Variants of a minibinder against FAD-linked oxidoreductase apf9

The target was the FAD-binding PCMH-type domain of the FAD-linked oxidoreductase apf9 from Gibberella fujikuroi.

Target sequence: IGNSPVYVVNVTCEEDITRGIKFAQEKNLRLVVKSTGHDSQQRSTGYGSLSIWLHNFRKGFRFQGHNPVLATCPKSGWKGSTLTINGGYSWRDIYPAAQKQGLIVIGGLDRGPCSTGGWTQGGGHSPGTHYFGIGADQVLSARVVLASGKIVVASPCENEDLFFAIRGGGGGTFGVVTEITVKTYPT

Starting binder sequence: MRGEELLALAERLAREGKTRDEIGEILLRRFYPERSERDRRRMQSVAAVYIAADRIPEIREGVDAQVAFYREYGLPLDPSRLFSFSD

The predicted pose of the binder on its target:
Amino acid sequence: IGNSPVYVVNVTCEEDITRGIKFAQEKNLRLVVKSTGHDSQQRSTGYGSLSIWLHNFRKGFRFQGHNPVLATCPKSGWKGSTLTINGGYSWRDIYPAAQKQGLIVIGGLDRGPCSTGGWTQGGGHSPGTHYFGIGADQVLSARVVLASGKIVVASPCENEDLFFAIRGGGGGTFGVVTEITVKTYPT
Amino acid sequence: MRGEELLALAERLAREGKTRDEIGEILLRRFYPERSERDRRRMQSVAAVYIAADRIPEIREGVDAQVAFYREYGLPLDPSRLFSFSD
């Protein structure tokens, strides 16, 4: 029972995530998702791991004066403005951008980093496992790259149980959230 | 042992078409007699996972692979280790 290698995928596109997940499956590696910071991580069990590192996956922010999820999901219910975050940004990136627009995002105020990504296949104690915390009610939809590599949308109207799981915990072992749409409020 | 029974029950109930609330309550009553609100939320999340897995084959594949991984290396099949719960 020796130490096994630790691999890191520096993700710049969703295909990198798919390749990483497939590699981890092929090599029987524990999959860990990290959204912020440099990560040379902990070894925990004597078996190898692969980290999907989202820091350099940065497709940008989209501020809208309406809720685009309503077009396909009236159950979304939110009639105010929104922010779509596509990438492994931290809340330190997001809050100033929102302030420039005269908007407030109620995100990971109590949890620190990361609006997307962040769960682990091999254990419940990864730093990234709490990416929705107190902000769970603020999320209107999510784009998820599943462990198989398939990409789906989770919303109140589409894959609703997946949407519940990724917002409430317990969903962190099944995929990588690469994009979320959240509520914004006037300052 | 409790973990294996819990996961097998969750999978079966989802396959039978029970709702997230029904599954969560059954799991809670059977495996968590103190029925704390924390445990209730956790069982709701386990239920959501298995319902999603029943509807999306790729999620089922991921869940099964993770459970198989834990079994292969003798790791506890504990919901708190398999699922990353928000507290």
């Amino acid at each position: 029972i020796g130490n096994s290698p630790v691999y890191v995928v520096n993700v710049t596109c969703e295909e990198d995530i798919t390749r990483g997940i497939k590699f981890a499956q092929e090599k029987n590696l524990r999959l860990v998702v990290k959204s912020t910071g440099h990560d040379s991580q902990q070894r925990s069990t004597g078996y190898g791991s692969l980290s999907i590192w989202l820091h350099n996956f940065r497709k940008g922010f989209r501020f809208q004066g309406h809720n685009p999820v309503l077009a396909t999901c009236p159950k979304s219910g939110w009639k105010g403005s929104t922010l779509t975050i596509n990438g492994g940004y931290s809340w330190r990136d997001i809050y100033p951008a929102a302030q420039k627009q005269g908007l407030i995002v109620i995100g990971g105020l109590d949890r620190g980093p990361c609006s997307t990504g962040g769960w682990t296949q091999g254990g419940g104690h990864s730093p990234g496992t709490h990416y929705f915390g107190i902000g769970a009610d603020q999320v209107l939809s999510a784009r998820v790259v599943l462990a198989s590599g398939k990409i789906v949308v989770a919303s109140p109207c589409e894959n609703e149980d997946l949407f519940f799981a990724i917002r409430g915990g317990g969903g962190g072992t099944f995929g990588v959230v690469t994009e979320i749409t959240v509520k914004t409020y006037p300052t | 042992m409790r973990g294996e029974e819990l996961l097998a029950l969750a999978e079966r109930l989802a396959r039978e078409g029970k709702t997230r609330d029904e599954i969560g309550e059954i799991l809670l009553r059977r495996f968590y007699p103190e029925r704390s609100e924390r445990d209730r939320r956790r069982m709701q999340s386990v239920a959501a996972v298995y319902i999603a897995a029943d509807r999306i084959p790729e999620i089922r594949e991921g869940v099964d692979a993770q459970v198989a991984f834990y079994r292969e290396y003798g790791l506890p099949l504990d919901p708190s280790r398999l699922f990353s719960f928000s507290d």

All structures and effects on binding were computed, not measured.

The first trial changed Tyr73 to Arg in the binder's helix 4, where the tyrosine only grazed the target's Asn28. The change was predicted to help binding greatly, and the variant became the parent, the design on which further changes were made and judged. Arg73 formed a hydrogen bond to the backbone of Asn28. Its long, flexible side chain probably brought a donor to this target loop more easily than the rigid ring could.

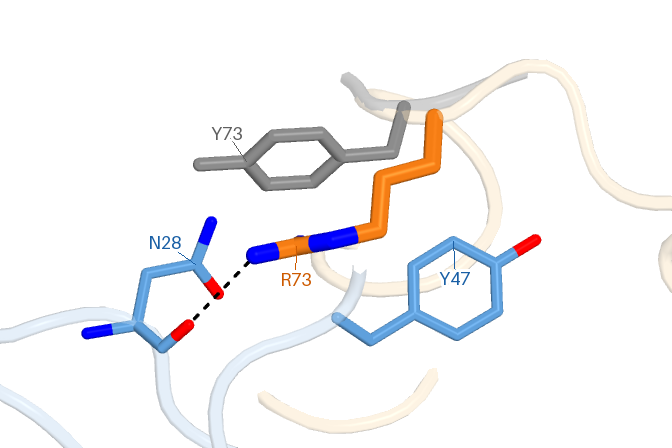
Tyr73 to Arg beside the target's Asn28 and Tyr47, with the old side chain gray, the new one orange and target residues blue. The close-ups each come from a single predicted structure, whose polar contacts are dashed; the text goes by what most predictions agree on, which may be fewer bonds.

The second trial combined Arg55 to Gln in helix 3 with Ile59 to Val in helix 4. Arg55 had a salt bridge to the target's Asp161, and Ile59 lay against its Leu146, Leu162 and Phe174. The computed verdict was that the pair stabilized binding, and both were carried forward. Gln55 only brushed Asp161, Val59 kept Leu146 and Phe174, and the binder's Glu61 gained contact with the target's Ala147. The smaller valine may have let helix 4 settle differently, but neither change was tested alone.

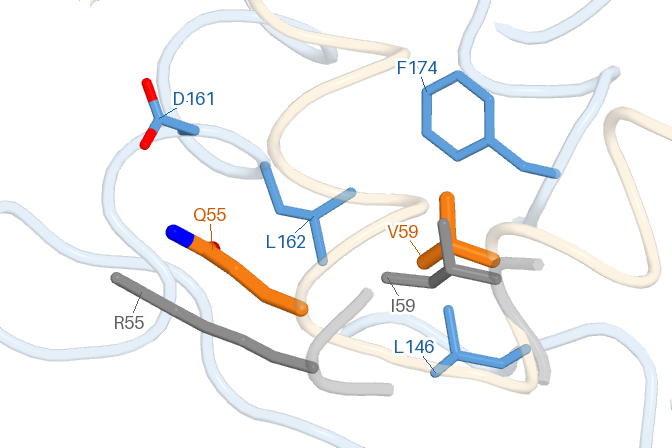
Arg55 to Gln and Ile59 to Val, with the target's Leu146, Asp161, Leu162 and Phe174.

The third trial changed Phe69 to Tyr in helix 4, where the ring rested on the target's Leu29, Arg30 and Tyr47. This left the binder's predicted affinity about the same, and the parent stayed. Tyr69 kept those contacts and hydrogen-bonded to the target backbone at Gly48, while the binder's Arg73 did likewise at Tyr47 and its Glu61 left the target's Ala147. The new bonds may have done little more than replace bonds to water.

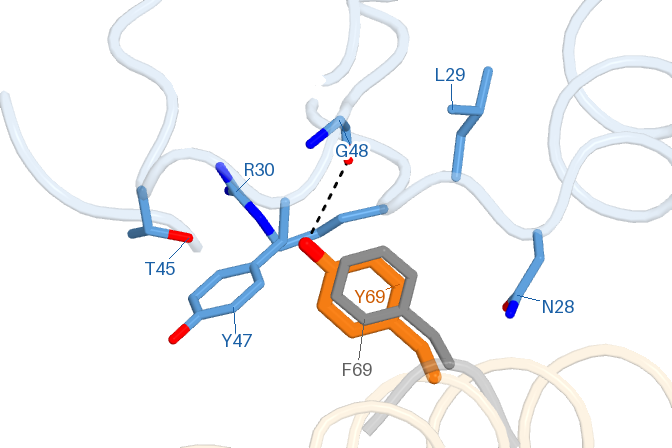
Phe69 to Tyr, with the target's Asn28, Leu29, Arg30, Thr45, Tyr47 and Gly48.

The fourth trial made two changes in helix 4, Glu58 to His and Phe69 to Trp. Glu58 lay against the target's Leu146 and Lys150 and formed a salt bridge with the lysine, while Phe69 covered the target's Leu29, Arg30 and Tyr47. Here the pair lowered predicted binding sharply and was dropped. His58 stayed in contact and hydrogen-bonded to the target's Ser148, but the salt bridge was gone, and Trp69 no longer met Tyr47. Elsewhere the binder's Ile56, Glu61 and Leu75 lost contacts, though its Phe83 gained one. Either the missing charge or the larger ring could have been responsible.

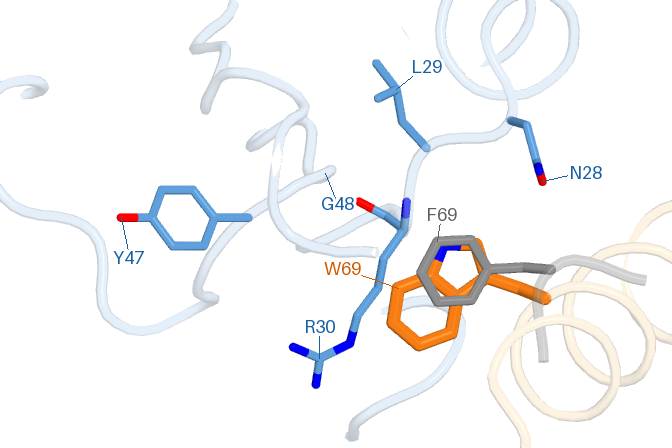
Phe69 to Trp, with the target's Asn28, Leu29, Arg30, Tyr47 and Gly48.

The fifth trial paired Arg20 to Ile in helix 2 with Val59 to Leu. Arg20 formed salt bridges with the target's Glu160 and Asp161 and leaned on its Phe164, and Val59 touched the target's Leu146 and Phe174. With these changes, the modelled complex seemed far more loosely bound, so the parent was kept. The binder could not be placed reliably, which left no new contacts to read. Removing a positive charge from beside an acidic patch was the likelier cause, although the leucine may have contributed.

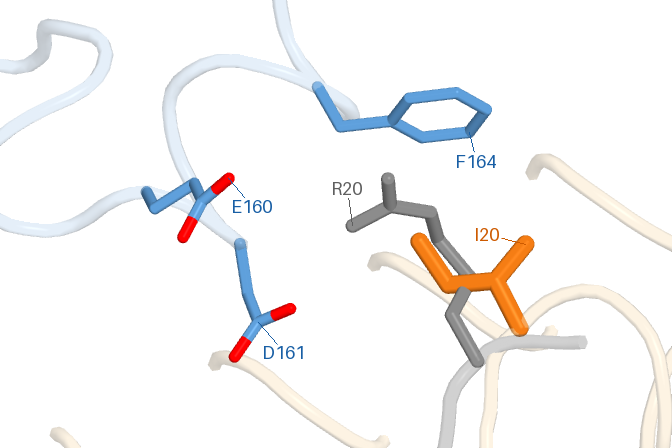
Arg20 to Ile, with the target's Glu160, Asp161 and Phe164.

The sixth trial changed Glu61 to Gly in helix 4, where the glutamate touched the target's Ala147. For this variant, the expected strength of binding shrank greatly, and it was set aside. No dependable binding arrangement emerged. The Ala147 contact had disappeared without net cost in the third trial, so its loss was a poor explanation. More plausibly, glycine, with its very flexible backbone, weakened a helix that carried much of the interface.

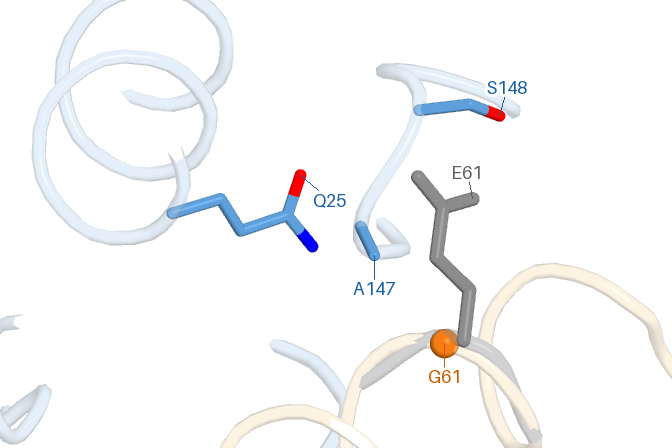
Glu61 to Gly, laid onto the parent's pose, with the target's Gln25, Ala147 and Ser148.

The seventh trial changed Ser86 to Tyr in the binder's C-terminal loop, where the serine touched the target's His130. The change was predicted to be roughly neutral for binding and was not kept. Tyr86 spread across the target's Thr120, Phe132, Gly168 and Gly169 and made a main-chain hydrogen bond with the backbone of Gly168. The added contacts did not explain the flat result, though ordering a mobile tail may have cost as much as they gave.

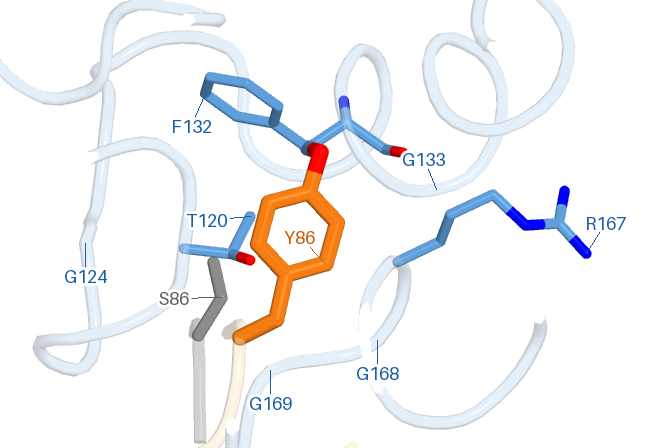
Ser86 to Tyr, with the target's Thr120, Gly124, Phe132, Gly133, Arg167, Gly168 and Gly169.

The eighth trial changed Val49 to Ile in helix 3, where the valine sat against the target's Phe174. The variant was judged about neutral for predicted binding, and the parent stood. Ile49 met the same ring, and the binder's Glu61 lost the target's Ala147. The extra carbon apparently found nothing useful to cover.

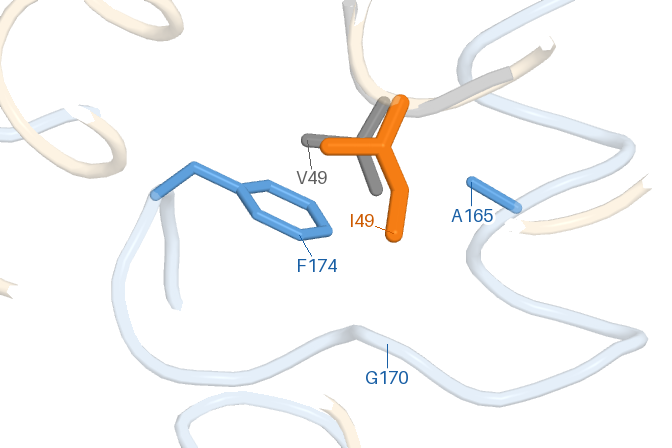
Val49 to Ile, with the target's Ala165, Gly170 and Phe174.

The ninth trial changed Glu58 to Ser, replacing the side chain that lay on the target's Leu146 and paired with its Lys150. The effect on this binder was a large fall in predicted affinity, and the change was discarded. The variant had no trustworthy position on the target. Serine is short and uncharged, so it presumably gave up both the salt bridge and much of the packing.

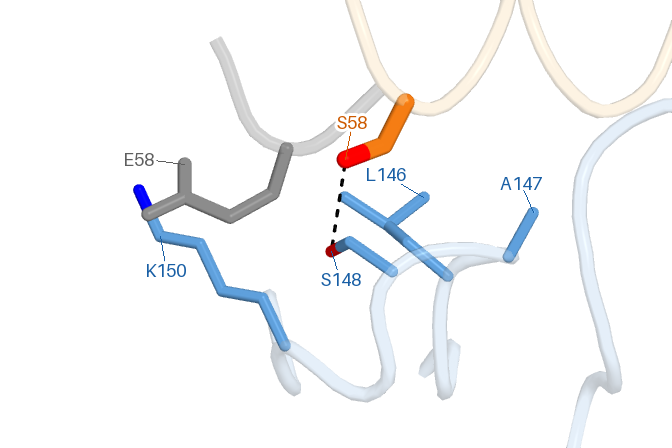
Glu58 to Ser, with the target's Leu146, Ala147, Ser148 and Lys150.

The tenth trial changed Ile51 to His in helix 3, where the isoleucine rested against the target's Asp161. Here the change lowered computed binding by a wide margin, and the parent remained. His51 kept that contact and added a hydrogen bond to Asp161, while the binder's Ile56 lost the target's Asn159. These contacts hardly accounted for so large a drop. Partly burying a polar ring beside an aspartate already paired with the binder's Arg20 may have cost more than the bond returned.

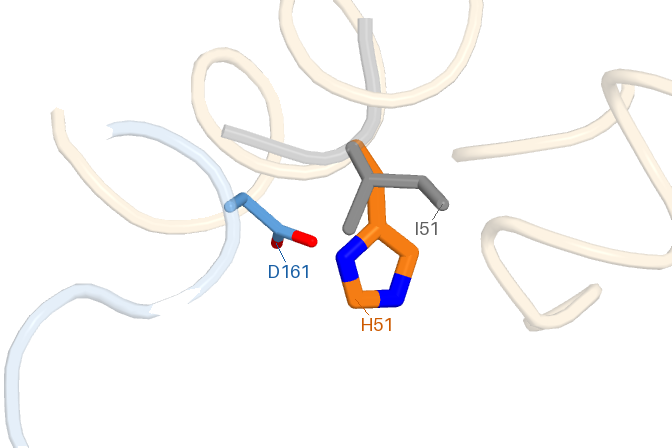
Ile51 to His, with the target's Asp161.

The eleventh trial changed Val49 to Leu, again at the helix 3 position facing the target's Phe174. With leucine, the modelled complex seemed about as tightly bound, so valine was retained. Leu49 reached the target's Ala165 as well as Phe174, and the binder's Arg73 settled against the target's Tyr47, while the contact between binder Glu61 and target Ala147 lapsed. The site appeared to have room for a slightly larger aliphatic side chain without rewarding it.

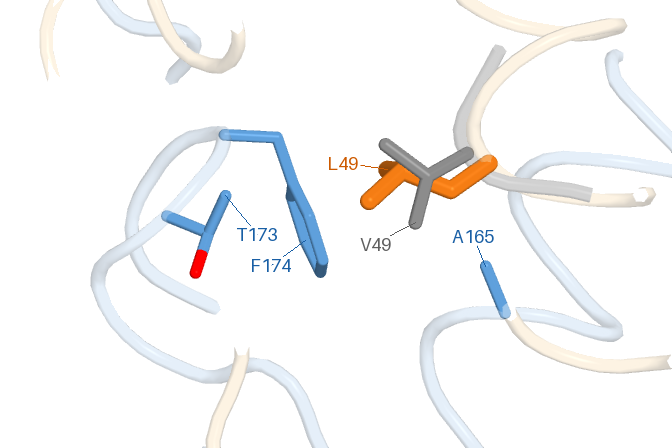
Val49 to Leu, with the target's Ala165, Thr173 and Phe174.

The twelfth trial combined Val49 to Phe with Val59 to Phe. Both valines touched the target's Phe174, and Val59 also touched its Leu146. For this variant, the predicted strength of binding shrank, and neither change was kept. On the target, Phe49 added Ala165, Gly170 and Gly171, and Phe59 added Leu162. The binder's Ser84 gained a main-chain hydrogen bond with Gly170, and its Glu61 again lost the target's Ala147. Two rings around Phe174 may have crowded the interface, but their separate effects were unknown.

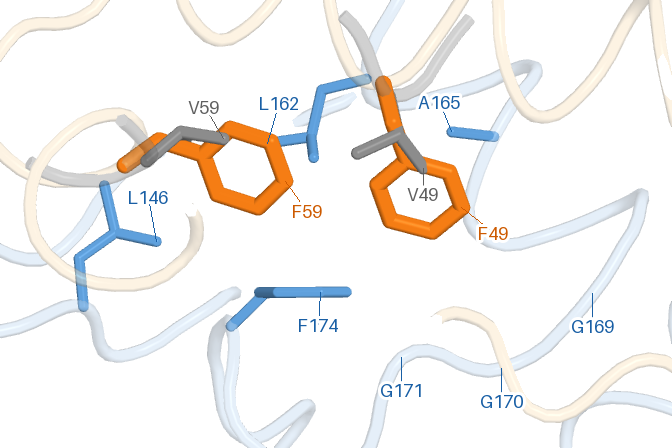
Val49 to Phe and Val59 to Phe, with the target's Leu146, Leu162, Ala165, Gly169, Gly170, Gly171 and Phe174.

The thirteenth trial changed Glu58 to Ile, opposite the target's Leu146 and Lys150. The change was predicted to hurt binding badly and was not adopted. The binder's placement became uncertain. Isoleucine could in principle have covered Leu146 but could not pair with the lysine, which suggested that charge mattered more here than nonpolar bulk.

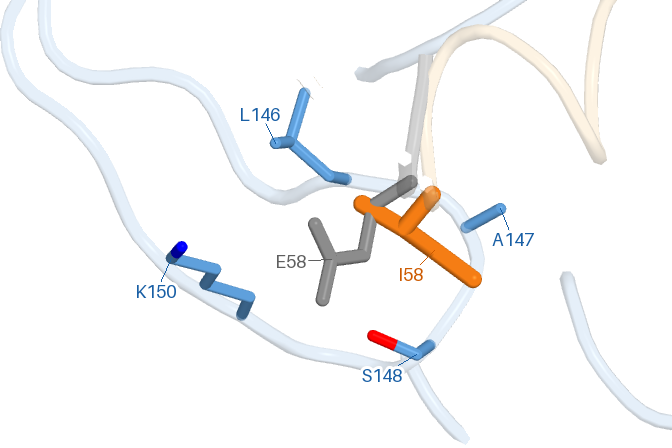
Glu58 to Ile, laid onto the parent's pose, with the target's Leu146, Ala147, Ser148 and Lys150.

The fourteenth trial paired Ala52 to Val in helix 3 with Glu58 to Leu. Ala52 sat against the target's Leu162, and Glu58 held its salt bridge to the target's Lys150. The computed verdict was strongly destabilizing for binding, and the parent was unchanged. No reliable complex was available to inspect. The result matched every other variant lacking Glu58, so the lost charge may have been enough, and little could be inferred about Val52.

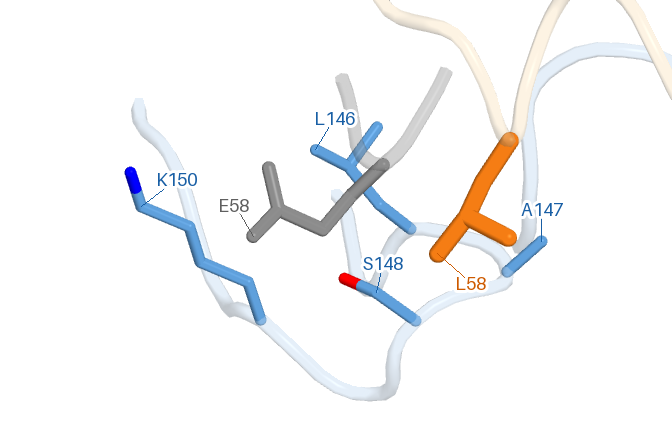
Glu58 to Leu, with the target's Leu146, Ala147, Ser148 and Lys150.

The fifteenth trial changed Ser45 to Val in helix 3, where the serine made only glancing contact with the target's Phe164 and Gly168. This raised the binder's predicted affinity, and the change was kept. Val45 rested on Gly168, the binder's Ser86 also reached that glycine, and its Glu58 gained the target's Ala147. A glycine leaves its backbone exposed, and a compact nonpolar side chain probably covered that surface better than a hydroxyl did.

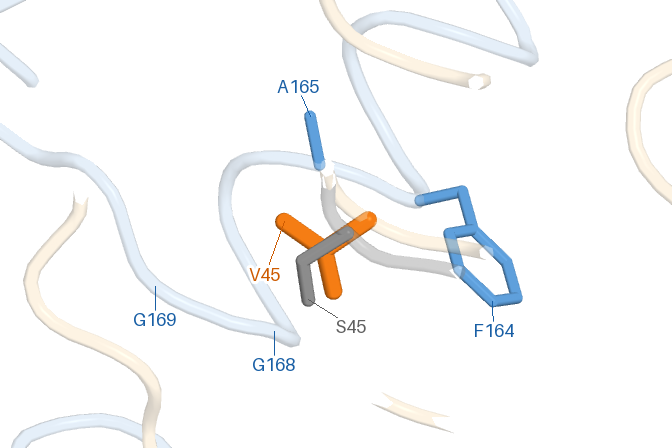
Ser45 to Val, with the target's Phe164, Ala165, Gly168 and Gly169.

The best design of the series carried Ser45 to Val, Arg55 to Gln, Ile59 to Val and Tyr73 to Arg. It ranked far above the start in predicted binding, and its interface was modelled with confidence.

Final binder sequence: MRGEELLALAERLAREGKTRDEIGEILLRRFYPERSERDRRRMQVVAAVYIAADQIPEVREGVDAQVAFYRERGLPLDPSRLFSFSD

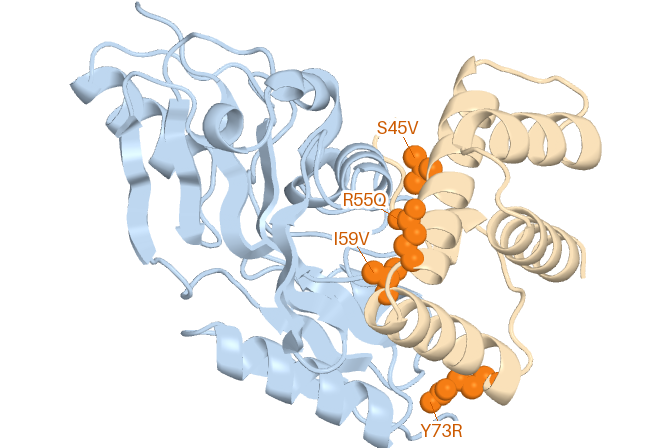
The whole final complex, with the target pale blue, the binder pale orange and the side chains that differ from the start as orange spheres.

The predictions favored a binder that matched the target's charges and reached its exposed backbone. That meant glutamate at binder position 58 opposite the target's Lys150, arginine at 73 for the backbone of the target's Asn28 and, less certainly, arginine at 20 beside its Glu160 and Asp161. They also favored modest nonpolar side chains on the binder: valine at 45 over the target's Gly168, isoleucine at 51, and valine, isoleucine or leucine at 49 against the target's Phe174. Valine at 59 was supported only together with glutamine at 55. Position 69 accepted phenylalanine or tyrosine against the target's Leu29, Arg30 and Tyr47.

The predictions argued against replacing the binder's Glu58, putting glycine at 61 or histidine at 51, and filling both 49 and 59 with aromatic rings. Extra contacts alone, whether from the tail or from a new hydrogen bond, were no assurance of better predicted binding.